Designing an antibody against the ribonuclease P protein component from Burkholderiaceae

Our target is the ribonuclease P protein component from Burkholderiaceae, and this is the sequence we work with: MGPHAYPKAARLTKTDEFSSVFALRPVRRSRHFVLYVRANGHPQARLGVVIGKKFAKRAVERNLIKRQCRELFRLRQPSLGGRDVLIRLHAKFPRQDVPTVAAFKRICREELSHLFEIATRPLPAPPAPSAPAPTVSAPAAAGGTP

The starting antibody is given as HC then LC, with residues numbered straight along each chain: VH: QVQLQESGPGLVAPSQSLSITCTVSGFSLTDYDVNWVRQPPGKGLEWLGMIQAEGYTYYNSALKSRLSISKDNSKSQVFLKMNSLHTDDTARYYCARNKEEYIAYWGQGTTVTVSS VL: DIVLTQSPASLSASVGETVTITCRASGNLYYTVAWYQQKQGKSPQLLVYYADRLEDGVPSRFSGSGSGTQYSLKINSLQPDDFGSYYCQHYDDRTTFGGGTKLEIK

Backbone model:
């Protein structure tokens, strides 16, 4: 993927921008990743990827995750317009689940492809203000003595 | 400790409306999603719907026209309303809280019998 | 909507046996599967989430597995307390439960 396929304007890079997205509830979790999405008020979609070394110790693993996120983001760019998308690694891959780099890549691609599909779903309209609780009387019949 | 407790009418006539209140404690409704699930006698679990922490609602497609879920965050209460009851709406009704996207905490349930 | 088909619908087994309950889906679930145990007269309790993650406090003789459209719950060395009903759940914007499996003492 060339440098122009992931322009600077499509990157979440500022601390305030990351903190703002992290204040949101996650939209969805997979076994190893968390998806955050918010409307950003602009036509340009933006991507952030957060990978703690404690969850992926090898640089090849971290770089593979980043590359897959960027590819999936680019492929879905027309459907992601107006959104900030953050992917965060939140769990280790147990060695028995990923005995090879190919297995690691396949599992990551499967999970991330699903999360990026979810990221393209329509953002819900803000909920209407909560209505007051319905006024309901307790049923009088519940007071009968056996 | 996370607790959910359902309170409902027990016996309701057909064609009437059902209203059940779920009172929660140990967490804020502004932080967690709450589901409604029912179980007819001797049968399996049927998801009815959910209200998210943010207030968005999702419903079982087959029952959507008869269901309404709302909440009062300040009173720690979630409400289920079901219109046009039939005898096959007889079931134990649970409210249940998500941990993340999956249900982790269940109320004890309240039995509703729809009979004339 | 995703349809879950749980099998078997009922199962008889002896204490000490190993049993497996299967949940098949009409589409890829991407590991968004939970398993619940319900003892007679009680509320359901979470056993497994994310297809293979054990909830805190659940004995290690329970395990989940699967991918794609097929997921399983395995119970090794059945104990008397394990008899009851078991349900799989797919969780998305809308939730679906499997039809249940009743596990009875032989």

Every structure here is a computed model, and every verdict on binding comes from computed interface scores, not from an experiment.

Round 1 makes three swaps on the starting design: Y to T at position 56 in HC, Y to N at position 31 in LC, and T to D at position 32 in LC. The result is a poorer predicted binder, and the running best stays as it was. In the starting design, HC Y56 lies against target P124, A125, P126 and P127 and hydrogen-bonds to the backbone of A125. LC Y31 rests on target R31 and hydrogen-bonds to E110, while LC T32 has no steady contact. The model can't place the triple variant reliably. Two aromatic rings go at once, which may be the cost, but we can't divide the blame among three swaps.

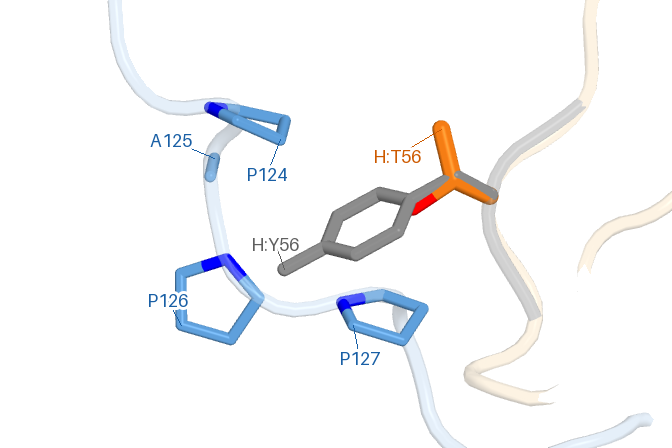
Y to T at position 56 in HC, laid onto the earlier design's pose, with the old side chain in gray, the new one in orange, and target residues P124, A125, P126 and P127 in blue. These views use one predicted model apiece and draw its polar contacts as dashes; only those that persist from model to model count as bonds in the text.

Round 2 returns to the starting design and makes one swap, Y to N at position 30 in LC. Predicted binding is reduced, so Y30 stays. This tyrosine sits in the first LC loop, against E110 and H114 on a helix of the target. Asparagine is smaller and has no ring, and the model offers no dependable pose for it. A likely reading is that the lost aromatic surface matters here.

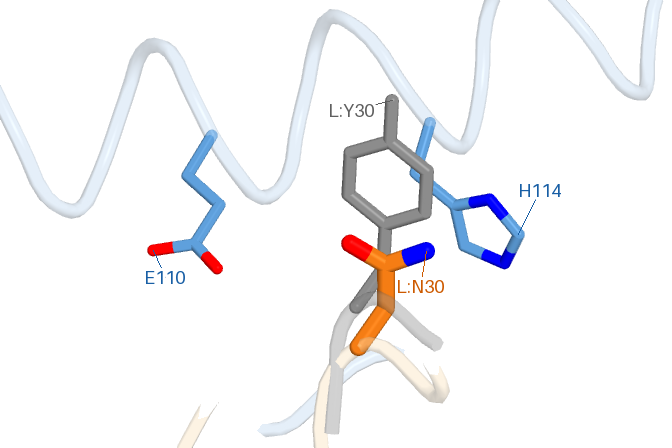
Y to N at position 30 in LC, with target residues E110 and H114.

Round 3 stays at that position and tries Y to R at position 30 in LC. Again we see a predicted loss, and the swap is dropped. On paper, arginine has an argument: it is long, and its positive charge could attract the negative E110. But the variant has no pose we can trust, so we can't say whether that pairing ever forms. The possible attraction, at any rate, doesn't make up for the missing tyrosine.

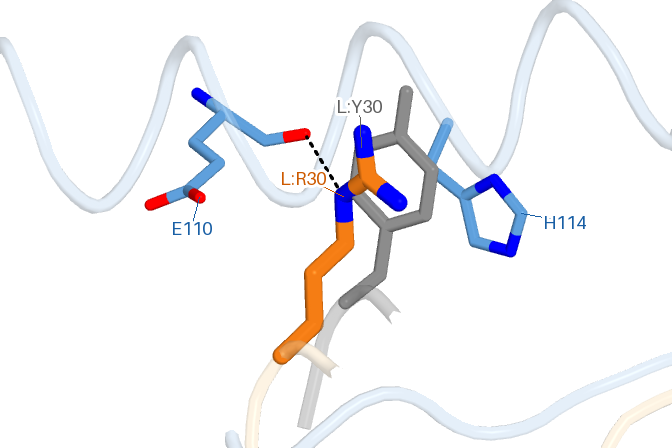
Y to R at position 30 in LC, with target residues E110 and H114.

Round 4 keeps an aromatic side chain: Y to W at position 30 in LC. Predicted affinity falls once more, and the running best is still the starting design. This is a useful comparison, because tryptophan has plenty of ring surface and yet doesn't serve. Once more the modelled placement is unreliable. Taken with the asparagine and arginine results, it suggests that tyrosine's own combination of size, ring and polarity suits the spot beside E110 and H114.

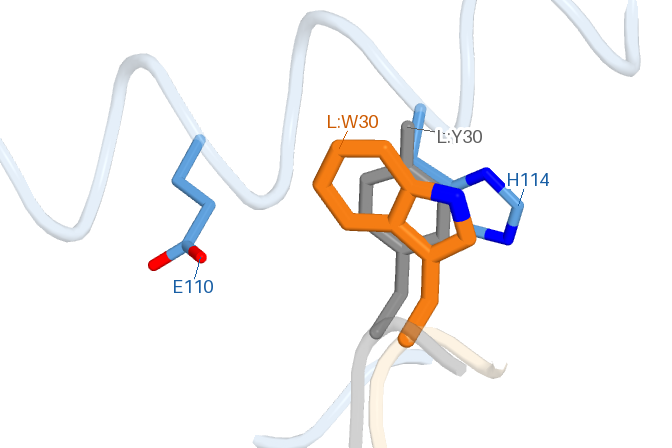
Y to W at position 30 in LC, with target residues E110 and H114.

Round 5 pairs two swaps: Y to S at position 56 in HC and T to Y at position 32 in LC. Together they make a better predicted binder, and both are carried forward. HC S56 keeps only a slight touch on P124 and A125, so the old proline contact is mostly gone. On the other side, LC Y32 now reaches R28, S30 and H114 and hydrogen-bonds to the backbone of R29. The pose shifts, LC R53 comes to rest on R31, and LC Y31 loses its hydrogen bond to E110. The new tyrosine contacts may outweigh what HC gives up, though the pair was never split.

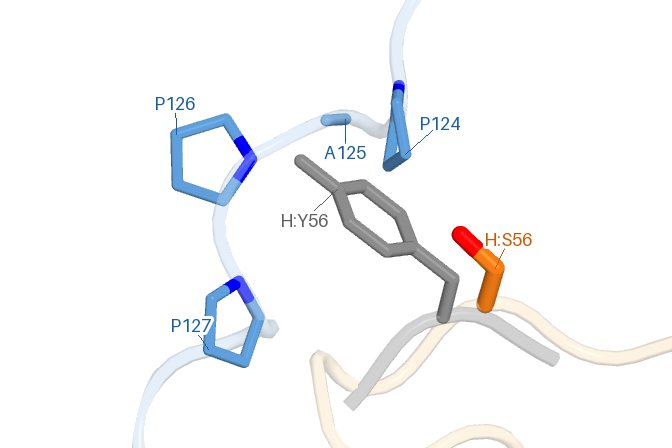
Y to S at position 56 in HC, with target residues P124, A125, P126 and P127.

Round 6 works on that new running best with Y to I at position 31 in LC. The predicted loss is large, and the swap is not kept. Before the change, Y31 lies against target R31. Isoleucine is greasy enough but has no aromatic ring, and the model finds no reliable pose for it. One inference is that a flat ring sits well on an arginine side chain in a way that a branched aliphatic one does not.

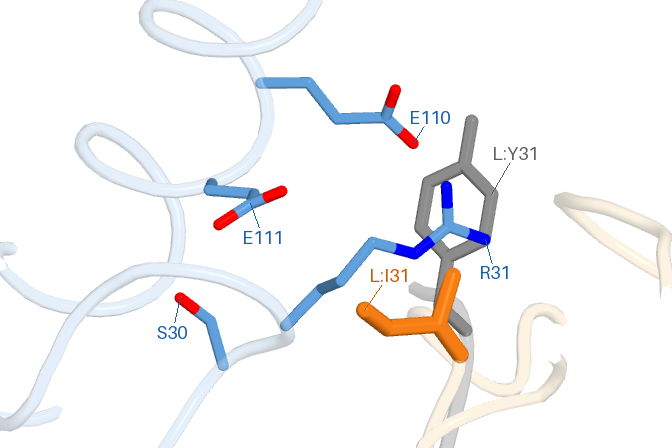
Y to I at position 31 in LC, with target residues S30, R31, E110 and E111.

Round 7 turns to the third HC loop with two swaps: E to K at position 100 and E to D at position 101. Predicted binding is essentially unchanged, and the running best stands. E100 had both contact and a salt bridge with target R29; K100 still lies against R29 but can't make the salt bridge. D101 no longer rests on R28 and R29, yet it keeps the hydrogen bond to the backbone of R29. The pose also shifts. That surviving hydrogen bond may help hold the level, but the contacts alone don't explain why so much loss costs so little.

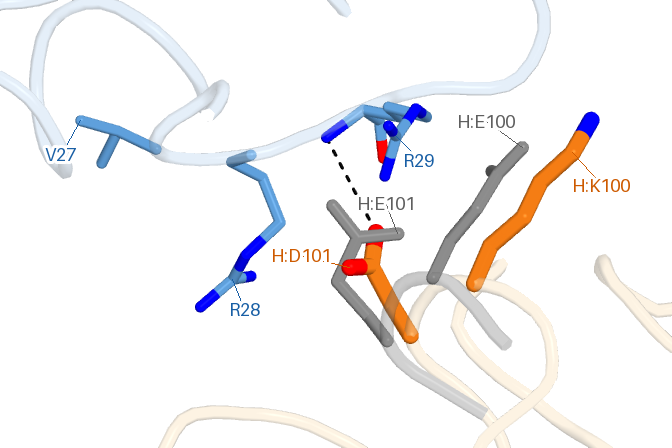
E to K at position 100 and E to D at position 101 in HC, with target residues V27, R28 and R29.

Round 8 makes two more HC swaps: T to Q at position 30 and E to Y at position 100. This is a far poorer predicted binder, and neither swap is kept. T30 had no steady contact to lose, whereas E100 had its contact and salt bridge with R29. Tyrosine removes the negative charge, but so did the lysine of the previous round, so lost charge alone is not an adequate explanation. With no dependable pose, and two swaps together, the cause stays open.

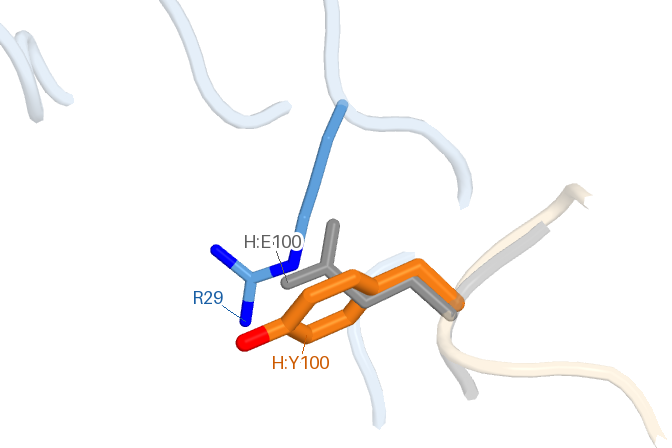
E to Y at position 100 in HC, with target residue R29.

Round 9 takes one residue from each chain: E to G at position 101 in HC and Y to S at position 32 in LC. Predicted affinity falls, and both original residues stay. HC E101 rests on R28 and R29 and hydrogen-bonds to the backbone of R29. LC Y32 meets R28, S30 and H114 and bonds to that same backbone. Glycine has no side chain to offer and serine has only a short one, so both sites probably lose their reach. The variant's pose is uncertain, and the two effects can't be separated.

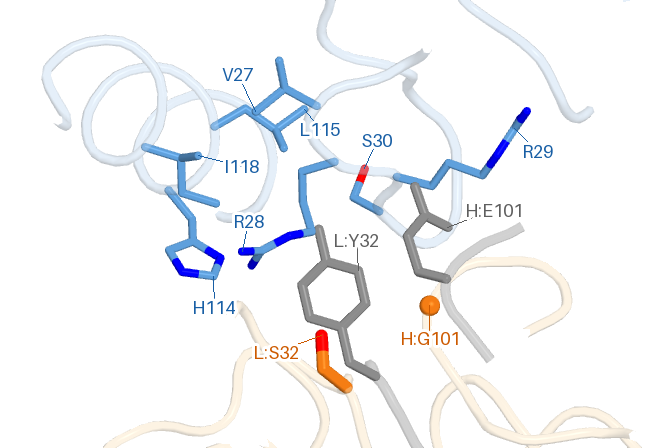
E to G at position 101 in HC and Y to S at position 32 in LC, with target residues V27, R28, R29, S30, H114, L115 and I118.

Round 10 is a single swap, Y to W at position 50 in LC. It brings a predicted gain, and W50 joins the running best. The tyrosine touched only R29; the tryptophan spreads across R29, S30 and R31. The pose shifts as well: HC E54 now lies against R25, while HC E100 loses its salt bridge with R29 and LC R53 leaves R31. The larger aromatic surface over this arginine-rich strand is the natural explanation, and here the swap stands alone, so the credit is its own.

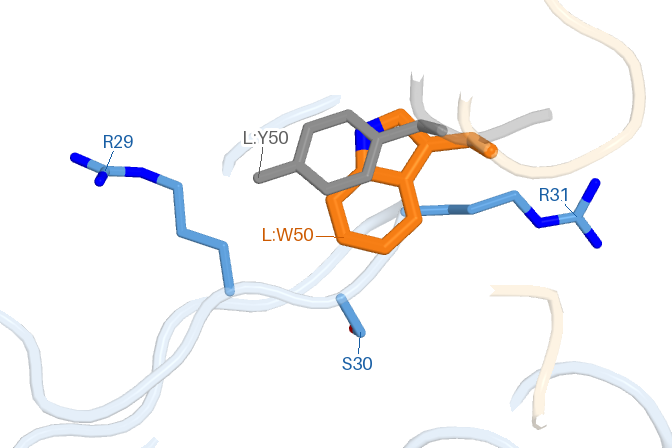
Y to W at position 50 in LC, with target residues R29, S30 and R31.

Round 11 goes back to the first LC loop with Y to F at position 31. Predicted binding holds level, so the running best keeps its tyrosine. Phenylalanine is tyrosine without the hydroxyl. It still lies against target R31, but the hydrogen bond to E110 is gone, and the pose shifts. Set beside the isoleucine result, this suggests that the ring is the important part and that the hydroxyl adds little.

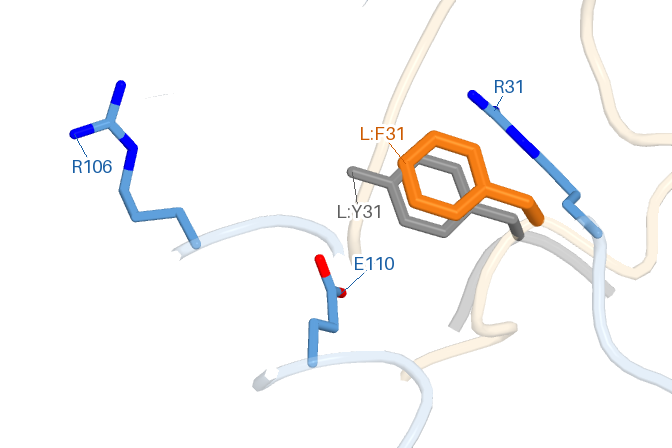
Y to F at position 31 in LC, with target residues R31, R106 and E110.

Round 12 tries Q to K at position 52 in HC. It is a better predicted binder, and K52 is carried forward. The contacts are puzzling. Q52 made only a faint contact with R25, and K52 has no steady contact at all. Around it, HC E54 loses both its contact and its salt bridge with R25. In return, the backbone of HC D31 hydrogen-bonds to R25, HC A53 rests on R25, and HC E101 forms a salt bridge with R28. Those rearrangements may account for the gain, but nothing shows the lysine itself doing the work.

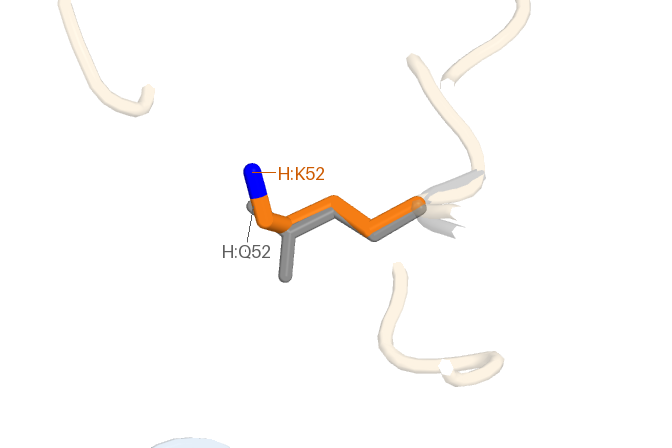
Q to K at position 52 in HC, with the old binder laid onto the new pose and no target residue close enough to be drawn.

Round 13 makes three swaps: S to Y at position 56 in HC, Y to F at position 102 in HC, and Y to F at position 31 in LC. Predicted binding is improved, and all three go into the running best. HC Y56 is back against P124, A125, P126 and P127. F102 has no steady contact, and neither did the tyrosine before it. LC F31 keeps its place on R31 but gives up E110. As the pose shifts, HC E54 recovers its contact and salt bridge with R25, and E101 trades its salt bridge with R28 for one with R29, while D31 loses its bond to R25. The restored ring on the prolines is a plausible contributor, but no variant isolates it.

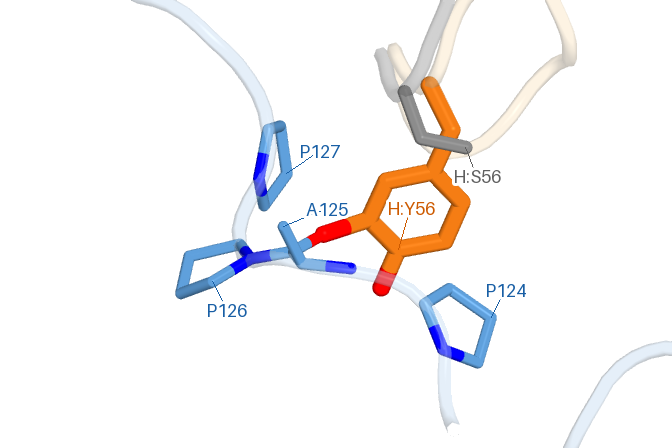
S to Y at position 56 in HC, with target residues P124, A125, P126 and P127.

Round 14 tests a charge with E to Q at position 54 in HC. The predictions show no real change, and E54 stays. Glutamine still lies against R25 but can't form the salt bridge. The pose shifts, the backbone of HC D31 again bonds to R25, HC K52 no longer sits near R25 with its like charge, and HC F79 leaves P134. Losing an attraction and easing a repulsion may roughly cancel.

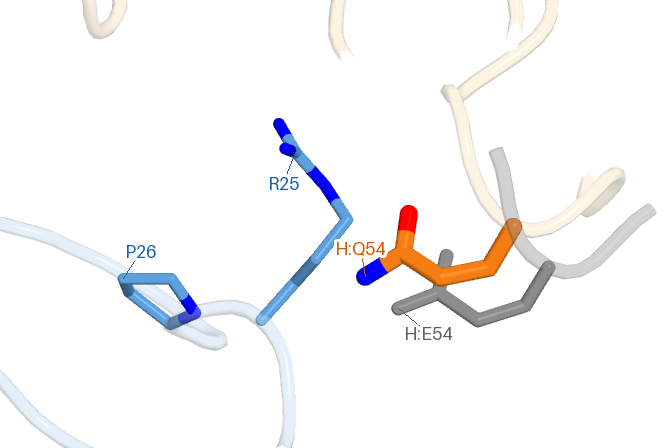
E to Q at position 54 in HC, with target residues R25 and P26.

Round 15 is E to D at position 101 in HC, this time alone. It comes out as a poorer predicted binder and is set aside. Aspartate keeps the negative charge and the hydrogen bond to the backbone of R29, but loses the salt bridge with R29 and the contact with R28 and R29. HC F79 also leaves P134, and LC Y91 leaves R28. Aspartate is one carbon shorter, so reduced reach is the likely problem.

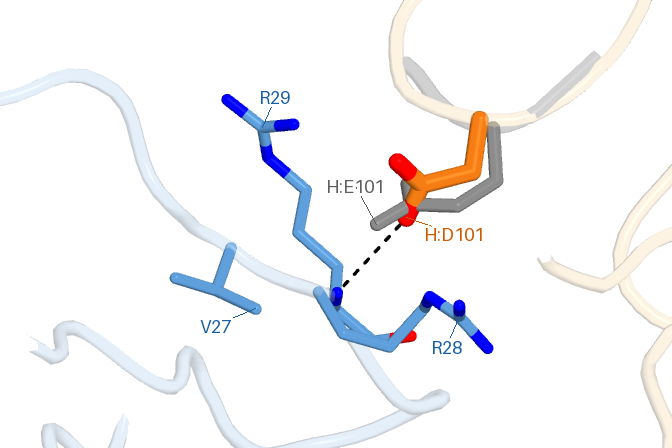
E to D at position 101 in HC, with target residues V27, R28 and R29.

Round 16 puts a large ring at the same place: E to W at position 101 in HC. Predicted affinity falls sharply, and the swap is rejected. W101 covers V27, R28 and R29, so contact is not lacking. What disappears is the salt bridge and the hydrogen bond to R29, and HC E100 and LC Y32 both lose their contact with R29. Here, surface contact probably can't replace a negative, hydrogen-bonding side chain.

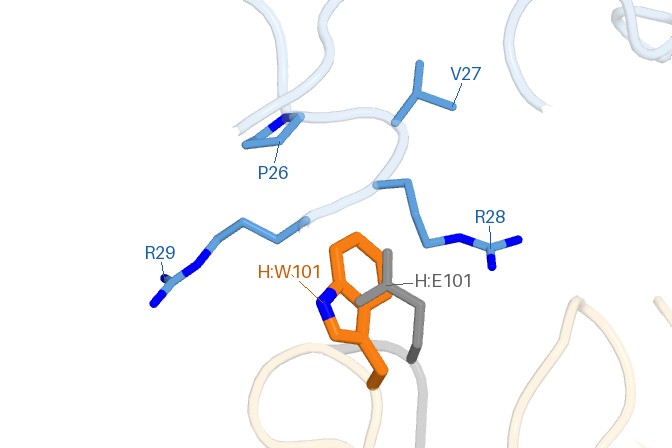
E to W at position 101 in HC, with target residues P26, V27, R28 and R29.

The overall best is therefore the design from round 13, a far better predicted binder than the start. It differs from it by K52 and F102 in HC and by F31, Y32 and W50 in LC: VH: QVQLQESGPGLVAPSQSLSITCTVSGFSLTDYDVNWVRQPPGKGLEWLGMIKAEGYTYYNSALKSRLSISKDNSKSQVFLKMNSLHTDDTARYYCARNKEEFIAYWGQGTTVTVSS VL: DIVLTQSPASLSASVGETVTITCRASGNLYFYVAWYQQKQGKSPQLLVYWADRLEDGVPSRFSGSGSGTQYSLKINSLQPDDFGSYYCQHYDDRTTFGGGTKLEIK

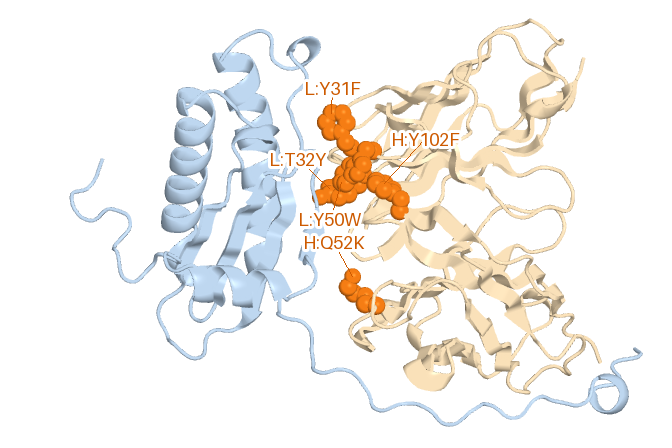
The whole final complex, with the target in pale blue, the binder in pale orange, and the side chains that differ from the start as orange spheres.

So what does this target want? Its arginines, R25, R28, R29, R31 and R121, call for negative charge and flat aromatic surface. At HC 101 the predictions favor glutamate: aspartate alone is worse, tryptophan much worse, and glycine fares badly in a pair. HC E100 is less clear, since lysine was tolerated alongside another swap and tyrosine was not. HC E54 can lose its charge at no predicted cost. HC D33 and LC D52, D92 and D93 also pair with arginines in the model, but no round tests them.

In LC, the predictions favor tryptophan at 50, and an aromatic ring at 31, where phenylalanine matches tyrosine and isoleucine fails badly. Keep tyrosine at 30, beside E110 and H114; asparagine, arginine and tryptophan all do worse. Tyrosine at 32 looks favorable, though it was only ever changed in company.

The proline-rich stretch from P124 to P127 gives HC Y56 a broad contact, but serine there was also part of an improved pair, so hold that preference loosely. Lysine at HC 52 is favored for reasons the contacts don't show. Above all, avoid giving up rings along the LC side, or the reach and charge of HC E101.